# Designing a minibinder for 7,8-dihydroneopterin aldolase

The target is 7,8-dihydroneopterin aldolase from the Terrabacteria group.

Target sequence: MSPTPHRAEPTGGSGRPDEVVTGRDVLRVEGMRFFGHHGCLADERGAGVHLDVDVEVRTDTRGAARTDRVEDTIDYARLVEKCRRVVEDSSYHLVETVAERLAETLLEEPRALSVLVRVAKRPPLPVAVDRFSVTVERTRS

Starting binder sequence: MSEHERLYEEHPDEMKRMHREFRERNGLGPASEETAEMVLKNLAESVEEEEPGGDWRERFRRIFRR

Backbone model:
């Protein structure tokens, strides 16, 4: 049976007619930039780096859409502040670690079912590479 | 671990001043005291581990002049 738009069931991800698909909506915060003391070598880490951060939070936005109340959705300003604290108030060797900590703090939000985090930096290479980045995806366990 | 604690503990005001001046030059605004201490202790530990008994002032000056 082909899925059709007017069927009573949501059509995201599963395709099975008896499943309700939840948590497929995405809240996205793009273009964050923070400075932090990160790097493998002491001199690099001491000098610090600007990190570009983009995040996606998978959730179900339908409840908030029905009530039209700010308290019924995930507050994106809180997401931005959580990201800022991880980058600015910690010091790690790897951007992979920064990305992992970002995913962990975003998943503290109980309505976040999964998160996708991208962290990018301009590497200190003179000619070869514009950006180095890592993307992690983590799901609530 | 004890040696990096002694280096930071011997010169905390000087290290904080260097870090504060670095942040001001780069337009970053002040870090919280807790964050500044965490960064400086971490850095002092690495510097002492890499060059025990070395000239930490010169190393920090180079790091923070950038």
């Amino acid at each position: 049976m082909s899925p059709t738009p007017h069927r009573a069931e949501p059509t995201g991800g599963s395709g099975r007619p008896d499943e309700v698909v939840t948590g497929r909506d995405v809240l996205r915060v793009e273009g964050m930039r923070f400075f932090g003391h990160h790097g493998c070598l002491a001199d690099e880490r001491g000098a610090g780096v600007h990190l570009d951060v983009d995040v996606e939070v998978r959730t179900d936005t339908r409840g908030a859409a029905r009530t039209d109340r700010v308290e019924d959705t995930i507050d994106y300003a809180r997401l931005v502040e959580k990201c800022r604290r991880v980058v600015e108030d910690s010091s790690y060797h790897l951007v992979e670690t920064v990305a992992e900590r970002l995913a962990e703090t975003l998943l503290e939000e109980p309505r976040a079912l999964s998160v996708l985090v991208r962290v990018a930096k301009r590497p200190p290479l003179p000619v070869a590479v514009d950006r180095f980045s890592v993307t992690v995806e983590r799901t609530r366990s | 671990m004890s040696e990096h604690e002694r280096l930071y503990e011997e010169h905390p005001d000087e290290m904080k001043r260097m870090h504060r001046e670095f942040r001001e030059r780069n337009g970053l605004g002040p870090a919280s005291e807790e964050t500044a201490e965490m960064v400086l202790k971490n850095l002092a530990e690495s510097v002492e581990e890499e060059e025990p008994g070395g000239d930490w002032r010169e190393r920090f000056r180079r790091i923070f002049r950038r």

All structures and effects on binding described here are computer predictions, not measurements.

## 1. What does Phe64→Leu do to the binder?

In the starting design, which serves as the first reference for comparison, Phe64 only grazes the target's Gly46. The variant is predicted to bind far worse. It cannot be placed reliably on the target, and so light a contact does not explain the loss. Perhaps the aromatic ring also supports the binder's own fold.

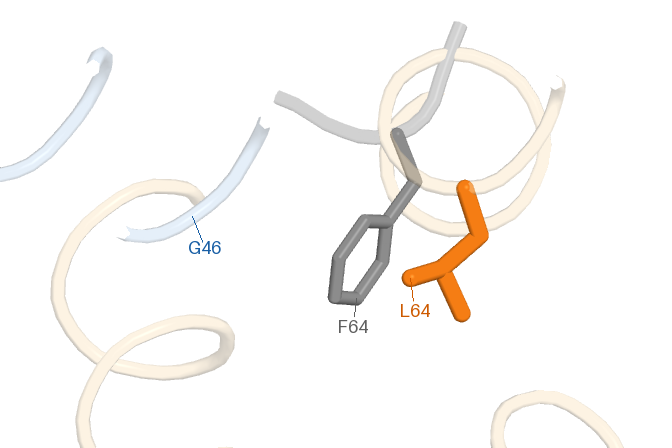
Phe64→Leu beside Gly46, with the old side chain in gray, the new one in orange and the target residue in blue. Here and below, any dashes link polar atoms that lie close in one sampled model; a bond that most other predictions lack is treated as absent in the text.

## 2. How does the binder respond to Glu50→Ile?

Glu50, in the binder's third helix, makes marginal contact with target Ala42. Isoleucine here is expected to reduce affinity sharply, and no dependable complex emerges. The contacts offer little explanation, though a nonpolar, beta-branched residue may suit this stretch of helix poorly.

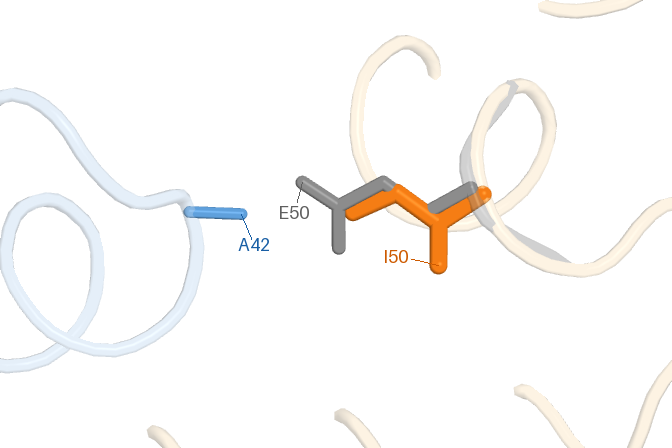
Glu50→Ile near target Ala42, with the variant overlaid on the reference's pose.

## 3. What follows from Arg23→Ile?

From the second helix, the binder's Arg23 brushes target Phe35 and His37. The variant is expected to be a much weaker binder. Its position on the target is uncertain, but this site may need a long polar side chain.

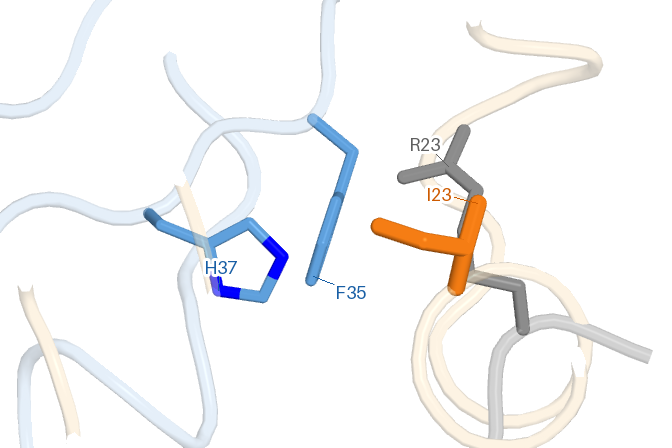
Arg23→Ile superimposed on the reference's pose, beside target Phe35 and His37.

## 4. What happens with Arg59→Phe?

Arg59, in the binder's fourth helix, forms a salt bridge with target Asp43. With phenylalanine, the design is predicted to bind far worse and finds no convincing placement. A neutral ring cannot pair with the aspartate's negative charge, which probably accounts for part of the loss.

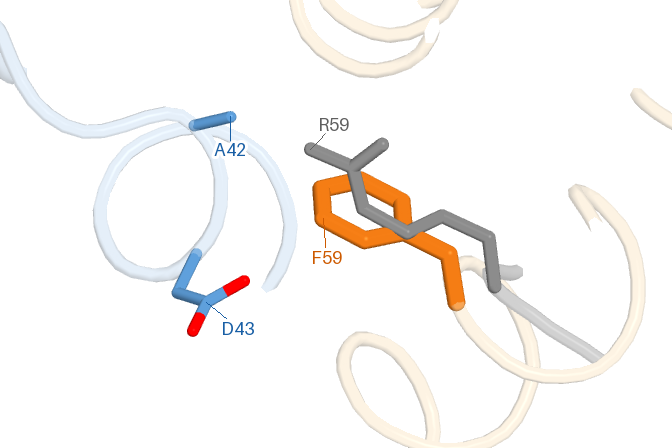
Arg59→Phe alongside target Ala42 and Asp43.

## 5. How does Thr35→Ser affect the design?

The binder's Thr35, in the third helix, rests against target Asp89 and hydrogen-bonds to it. Serine is expected to reduce affinity, and its contacts cannot be assigned with confidence. It keeps the hydroxyl but lacks the methyl group, so lost packing is a plausible cause.

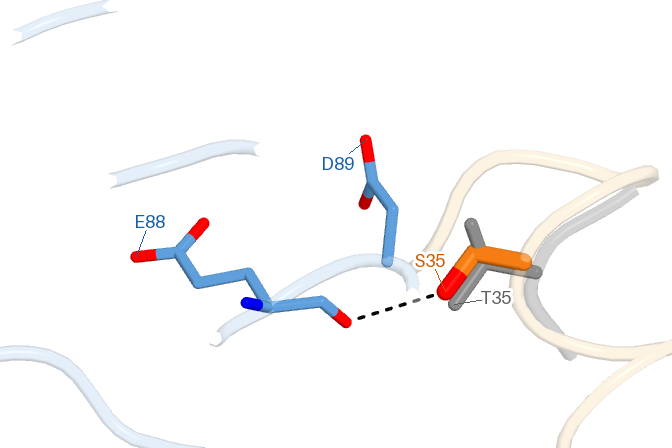
Thr35→Ser next to target Glu88 and Asp89.

## 6. What comes of Ile63→Pro?

Ile63, in the binder's fourth helix, lies against Asp43 and Gly46 on a target helix. The proline variant is predicted to bind much worse, with no trustworthy bound arrangement. Proline lacks the backbone NH that a helix uses for hydrogen bonding, so it may distort the binder as well as remove packing.

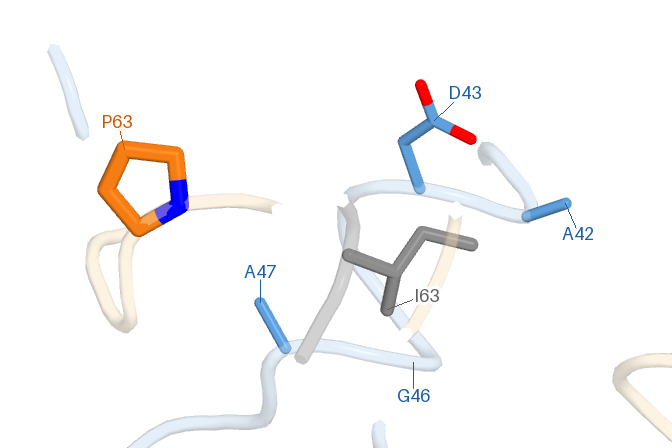
Ile63→Pro laid onto the reference's pose, near target Ala42, Asp43, Gly46 and Ala47.

## 7. What is the effect of Ser46→Gly?

Ser46, in the binder's third helix, hydrogen-bonds to target Arg45. This step is expected to give a weaker binder, and the geometry of the complex becomes unclear. Glycine removes the hydroxyl and tends to loosen helices, and either could contribute.

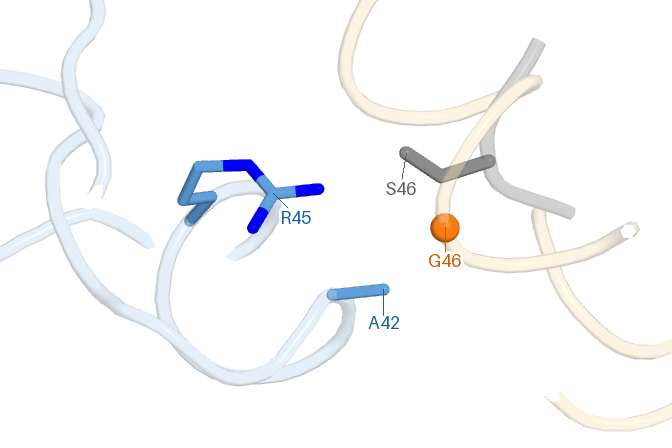
Ser46→Gly with target Ala42 and Arg45.

## 8. What about Ser46→Val?

The reference is still the starting design, with Ser46 bonded to target Arg45. Valine is expected to reduce affinity greatly, again leaving no reliable placement. Like glycine, it has no side-chain hydroxyl, and its branched bulk may also crowd the site.

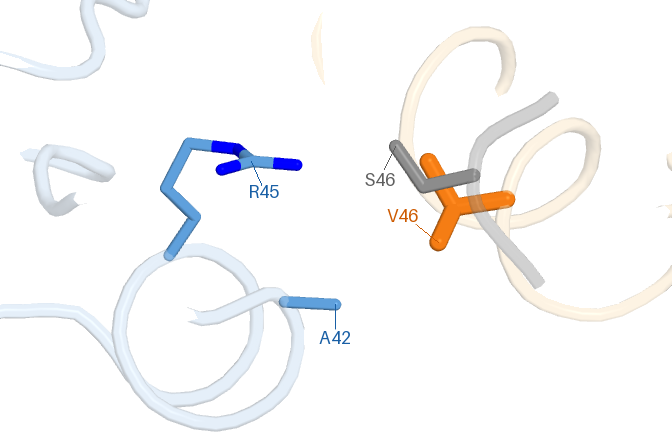
Ser46→Val facing target Ala42 and Arg45.

## 9. How does the design fare with His19→Phe?

His19, in the binder's second helix, hydrogen-bonds to His37 in a target loop. The variant is predicted to bind better and becomes the reference.

Phe19 now lies against target His37, while binder Arg23 gains a hydrogen bond to that histidine. Binder Asn42 adds packing and a backbone hydrogen bond to target Arg45. Binder Phe22 loses its packing with target Phe35, as does binder Met38 with target Ser91. The gain may come from giving the histidine both an aromatic neighbor and a separate polar partner.

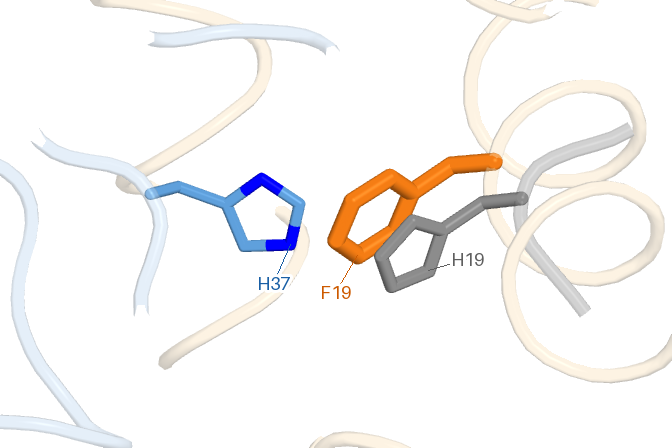
His19→Phe beside target His37.

## 10. What does Val39→Lys bring?

Val39, in the binder's third helix, also sits against target His37. Lysine is expected to make a far weaker binder, whose pose is left in doubt. A long, charged side chain probably fits badly where a compact nonpolar one meets the loop.

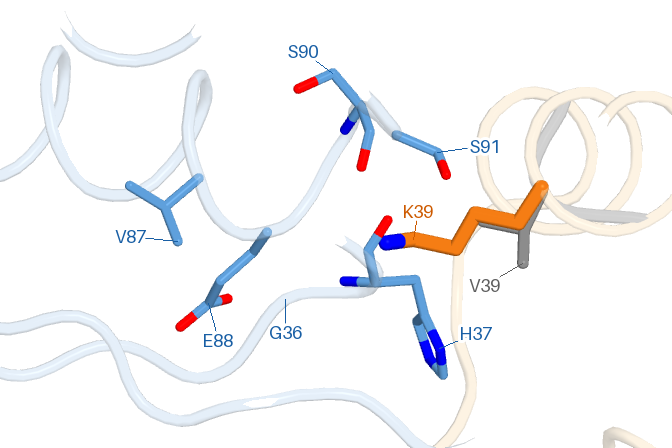
Val39→Lys overlaid on the reference's pose, among target residues including His37, Glu88, Ser90 and Ser91.

## 11. How does Ile63→Leu compare?

In the reference, Ile63 contacts target Asp43 and Gly46. The variant is predicted to bind about as well, and isoleucine is retained.

Leu63 meets target Ala42 and Asp43. At target His37, binder Phe22 gains packing while binder Arg23 loses its hydrogen bond, and binder Leu43 trades target Ala42 for Arg45. These shifts may balance out, with leucine, unlike proline, preserving both helix and nonpolar bulk.

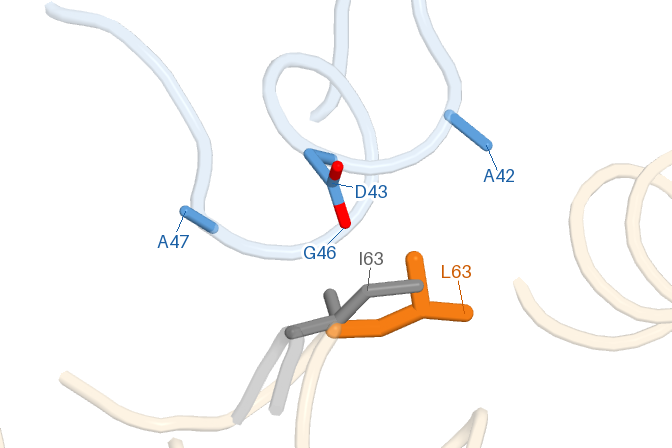
Ile63→Leu with target Ala42, Asp43, Gly46 and Ala47.

## 12. Where does Arg23→Ala lead?

The reference's Arg23 hydrogen-bonds to target His37. Shortening it to alanine is expected to reduce affinity severely, and no well-defined complex results. Alanine and isoleucine both lack arginine's reach and polar tip. The bond is probably only part of the story, since arginine already matters in the starting design, where its contact is faint.

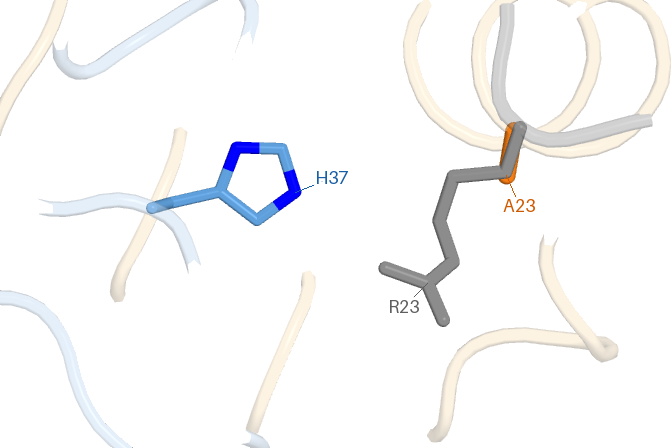
Arg23→Ala near target His37, with the variant placed on the reference's pose.

## 13. What results from Asn42→Ser?

Asn42, in the binder's third helix, leans on target Arg45 and hydrogen-bonds to it through both backbone and side chain. It also bonds to the backbone of target Ser91. The change is expected to enhance affinity and is carried forward.

Ser42 keeps both bonds to the arginine but gives up the other contacts. Binder Met38 regains packing with target Ser91, and binder Leu43 now reaches target Arg45. A smaller polar residue may let these neighbors settle closer.

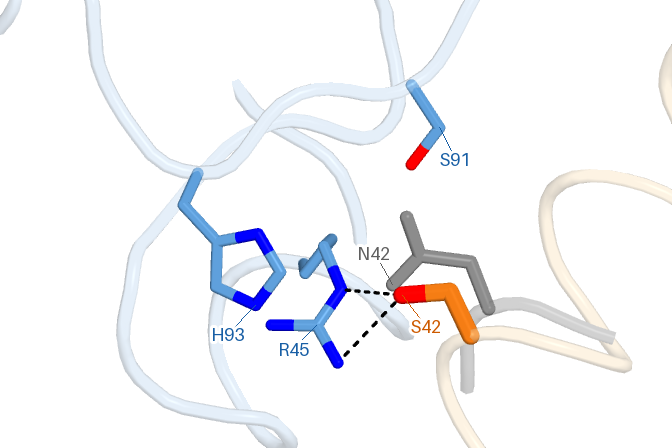
Asn42→Ser amid target Arg45, Ser91 and His93.

## 14. What does Arg59→Lys do?

Binder Arg59 still forms its salt bridge with target Asp43. The lysine variant is predicted to bind worse and is set aside. Lys59 makes no consistent contact with the target, and binder Thr35 loses its hydrogen bond to the backbone of target Asp89. Positive charge alone seems insufficient, perhaps because arginine's longer, forked end engages a carboxylate more readily.

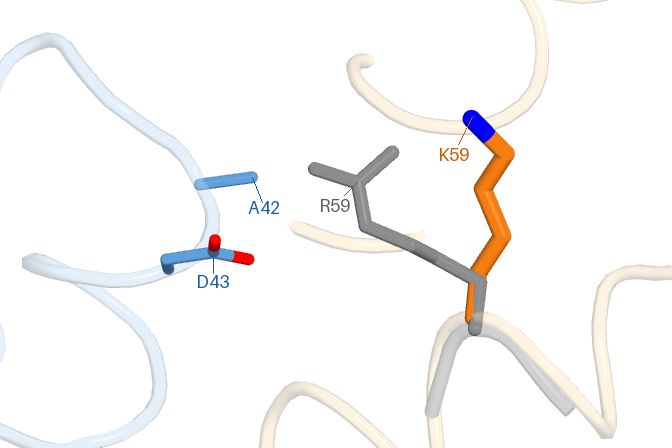
Arg59→Lys near target Ala42 and Asp43.

## 15. How does Leu43→Gln play out?

Leu43, in the binder's third helix, nestles against target Ala42, Arg45 and Gly46. With glutamine, the design is expected to be a much weaker binder, and it has no credible bound pose. A polar amide is probably costly to bury against the small alanine and glycine.

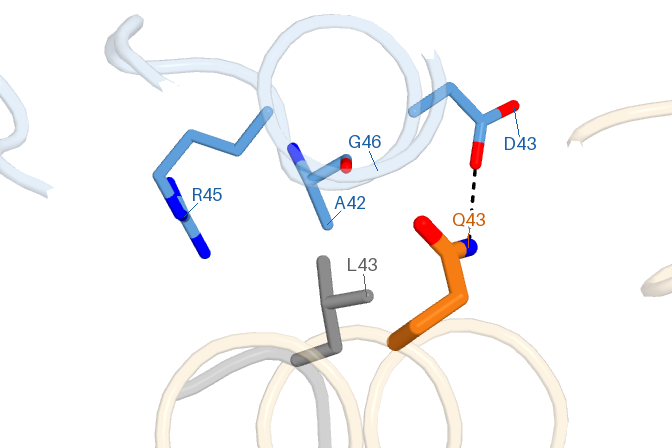
Leu43→Gln opposite target Ala42, Asp43, Arg45 and Gly46.

## 16. What happens with Thr35→Leu?

Binder Thr35 touches target Asp89 and hydrogen-bonds to its backbone. The variant is predicted to bind better, so it takes over as the reference.

Leu35 gives up the bond but covers both Asp89 and Ser90 on the target, while binder Leu43 loses its packing with target Arg45. Together with the serine result, this suggests that nonpolar bulk counts for more here than a hydroxyl, even against a polar loop.

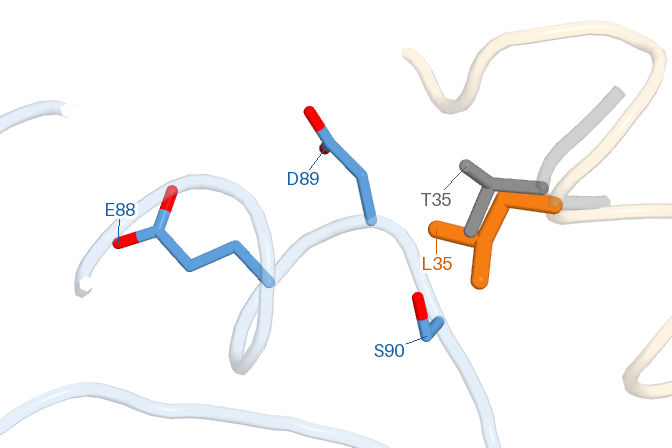
Thr35→Leu along target Glu88, Asp89 and Ser90.

## 17. What is the effect of Met38→Gln?

Met38, in the binder's third helix, lies across target Ser90 and Ser91. Predicted affinity is essentially unchanged, and methionine stays.

Gln38 hydrogen-bonds to the backbone of target Ser91. Binder Phe22 picks up target Phe35, and binder Arg23 gains a bond to the backbone of target Glu88 and a salt bridge with target Asp89. Meanwhile, target Arg45 loses its bonds to the binder's Ser46 and Ser42 backbone, and binder Leu43 no longer rests on target Gly46. The gains and losses appear to cancel.

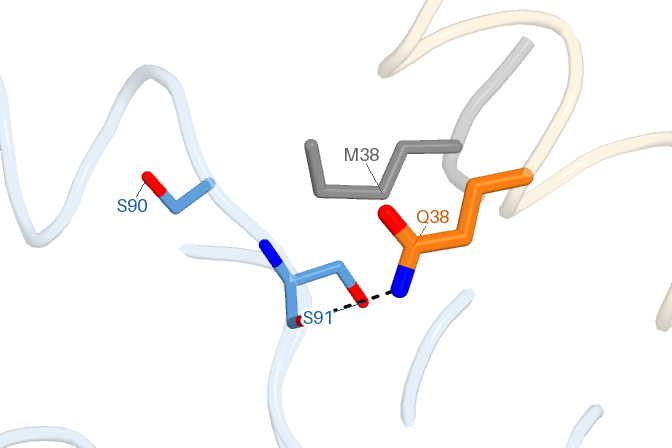
Met38→Gln beside target Ser90 and Ser91.

## 18. How does the binder respond to Phe64→Glu?

In the current reference, Phe64 of the fourth helix rests on target Gly46. Glutamate is expected to reduce affinity greatly and is not kept.

Glu64 has no lasting target contact. Binder Phe22 and Arg23 make the same gains as in the previous step. However, binder Met38 and Leu43 lose their packing with target Ser90 and Gly46, respectively, and binder Ser42 loses its backbone bond to target Arg45. Since leucine also fares badly, the broad ring itself may matter, for covering the glycine or bracing the binder.

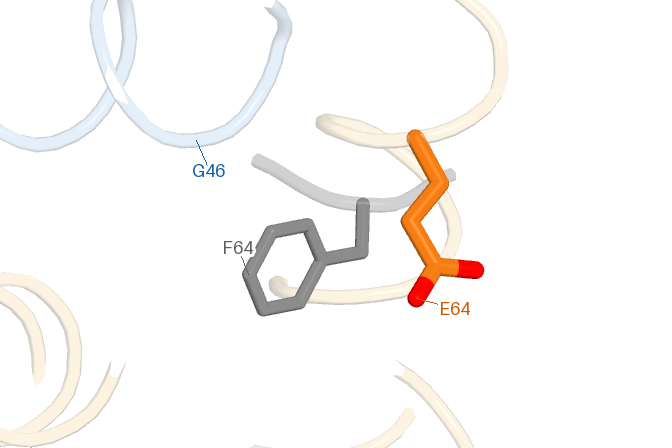
Phe64→Glu next to target Gly46.

## 19. What comes of Leu43→Glu?

The reference's Leu43 sits against target Ala42 and Gly46. This variant is predicted to bind far worse, so leucine remains.

Glu43 still touches target Ala42, forms a salt bridge with target Arg45 and hydrogen-bonds to the backbone of target Gly46. Those contacts alone do not explain the loss. As with glutamine, the cost of stripping water from a polar group probably outweighs any new bonds.

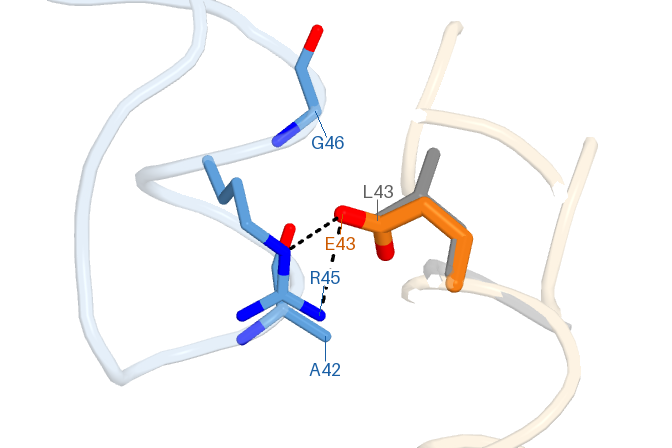
Leu43→Glu with target Ala42, Arg45 and Gly46.

## Which design comes out best?

The best design carries His19→Phe, Asn42→Ser and Thr35→Leu. It is predicted to bind far better than the starting design, and its interface is modelled with confidence.

Final binder sequence: MSEHERLYEEHPDEMKRMFREFRERNGLGPASEELAEMVLKSLAESVEEEEPGGDWRERFRRIFRR

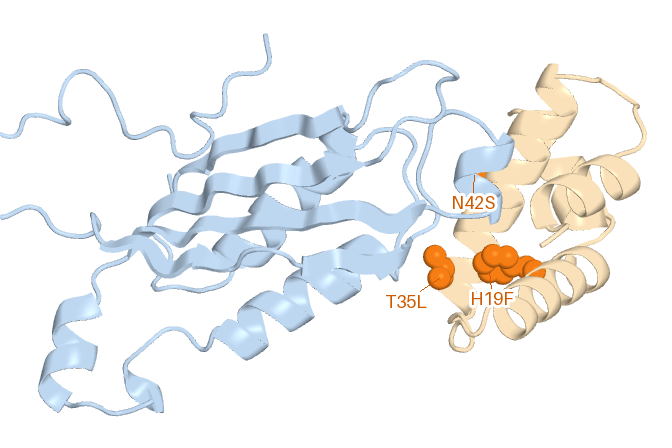
The whole final complex, with the target in pale blue, the binder in pale orange and the side chains that differ from the start as orange spheres.

## What does this target want from a binder?

Around target His37, the predictions favor a binder with phenylalanine at 19, a compact valine at 39 and a hydrogen-bonding arginine at 23. Along the target's Asp89–Ser91 loop, they favor leucine's nonpolar bulk at binder position 35 and accept methionine or glutamine at 38.

Against the target helix bearing Ala42 and Gly46, the preferred binder residues are nonpolar: leucine at 43, isoleucine or leucine at 63 and phenylalanine at 64. The charged residues of that helix take polar partners, with binder serines at 42 and 46 for target Arg45, and binder Arg59 for target Asp43. Binder Phe22 and Leu28 add packing with target Ala47 and Phe35, respectively, though neither is varied.

On the binder, the predictions argue against polar or acidic residues at 43, lysine at 39, proline at 63, serine at 35, and glycine or valine at 46. They also favor keeping both interface arginines, and caution against treating lightly touching residues such as Glu50 and Phe64 as free to change.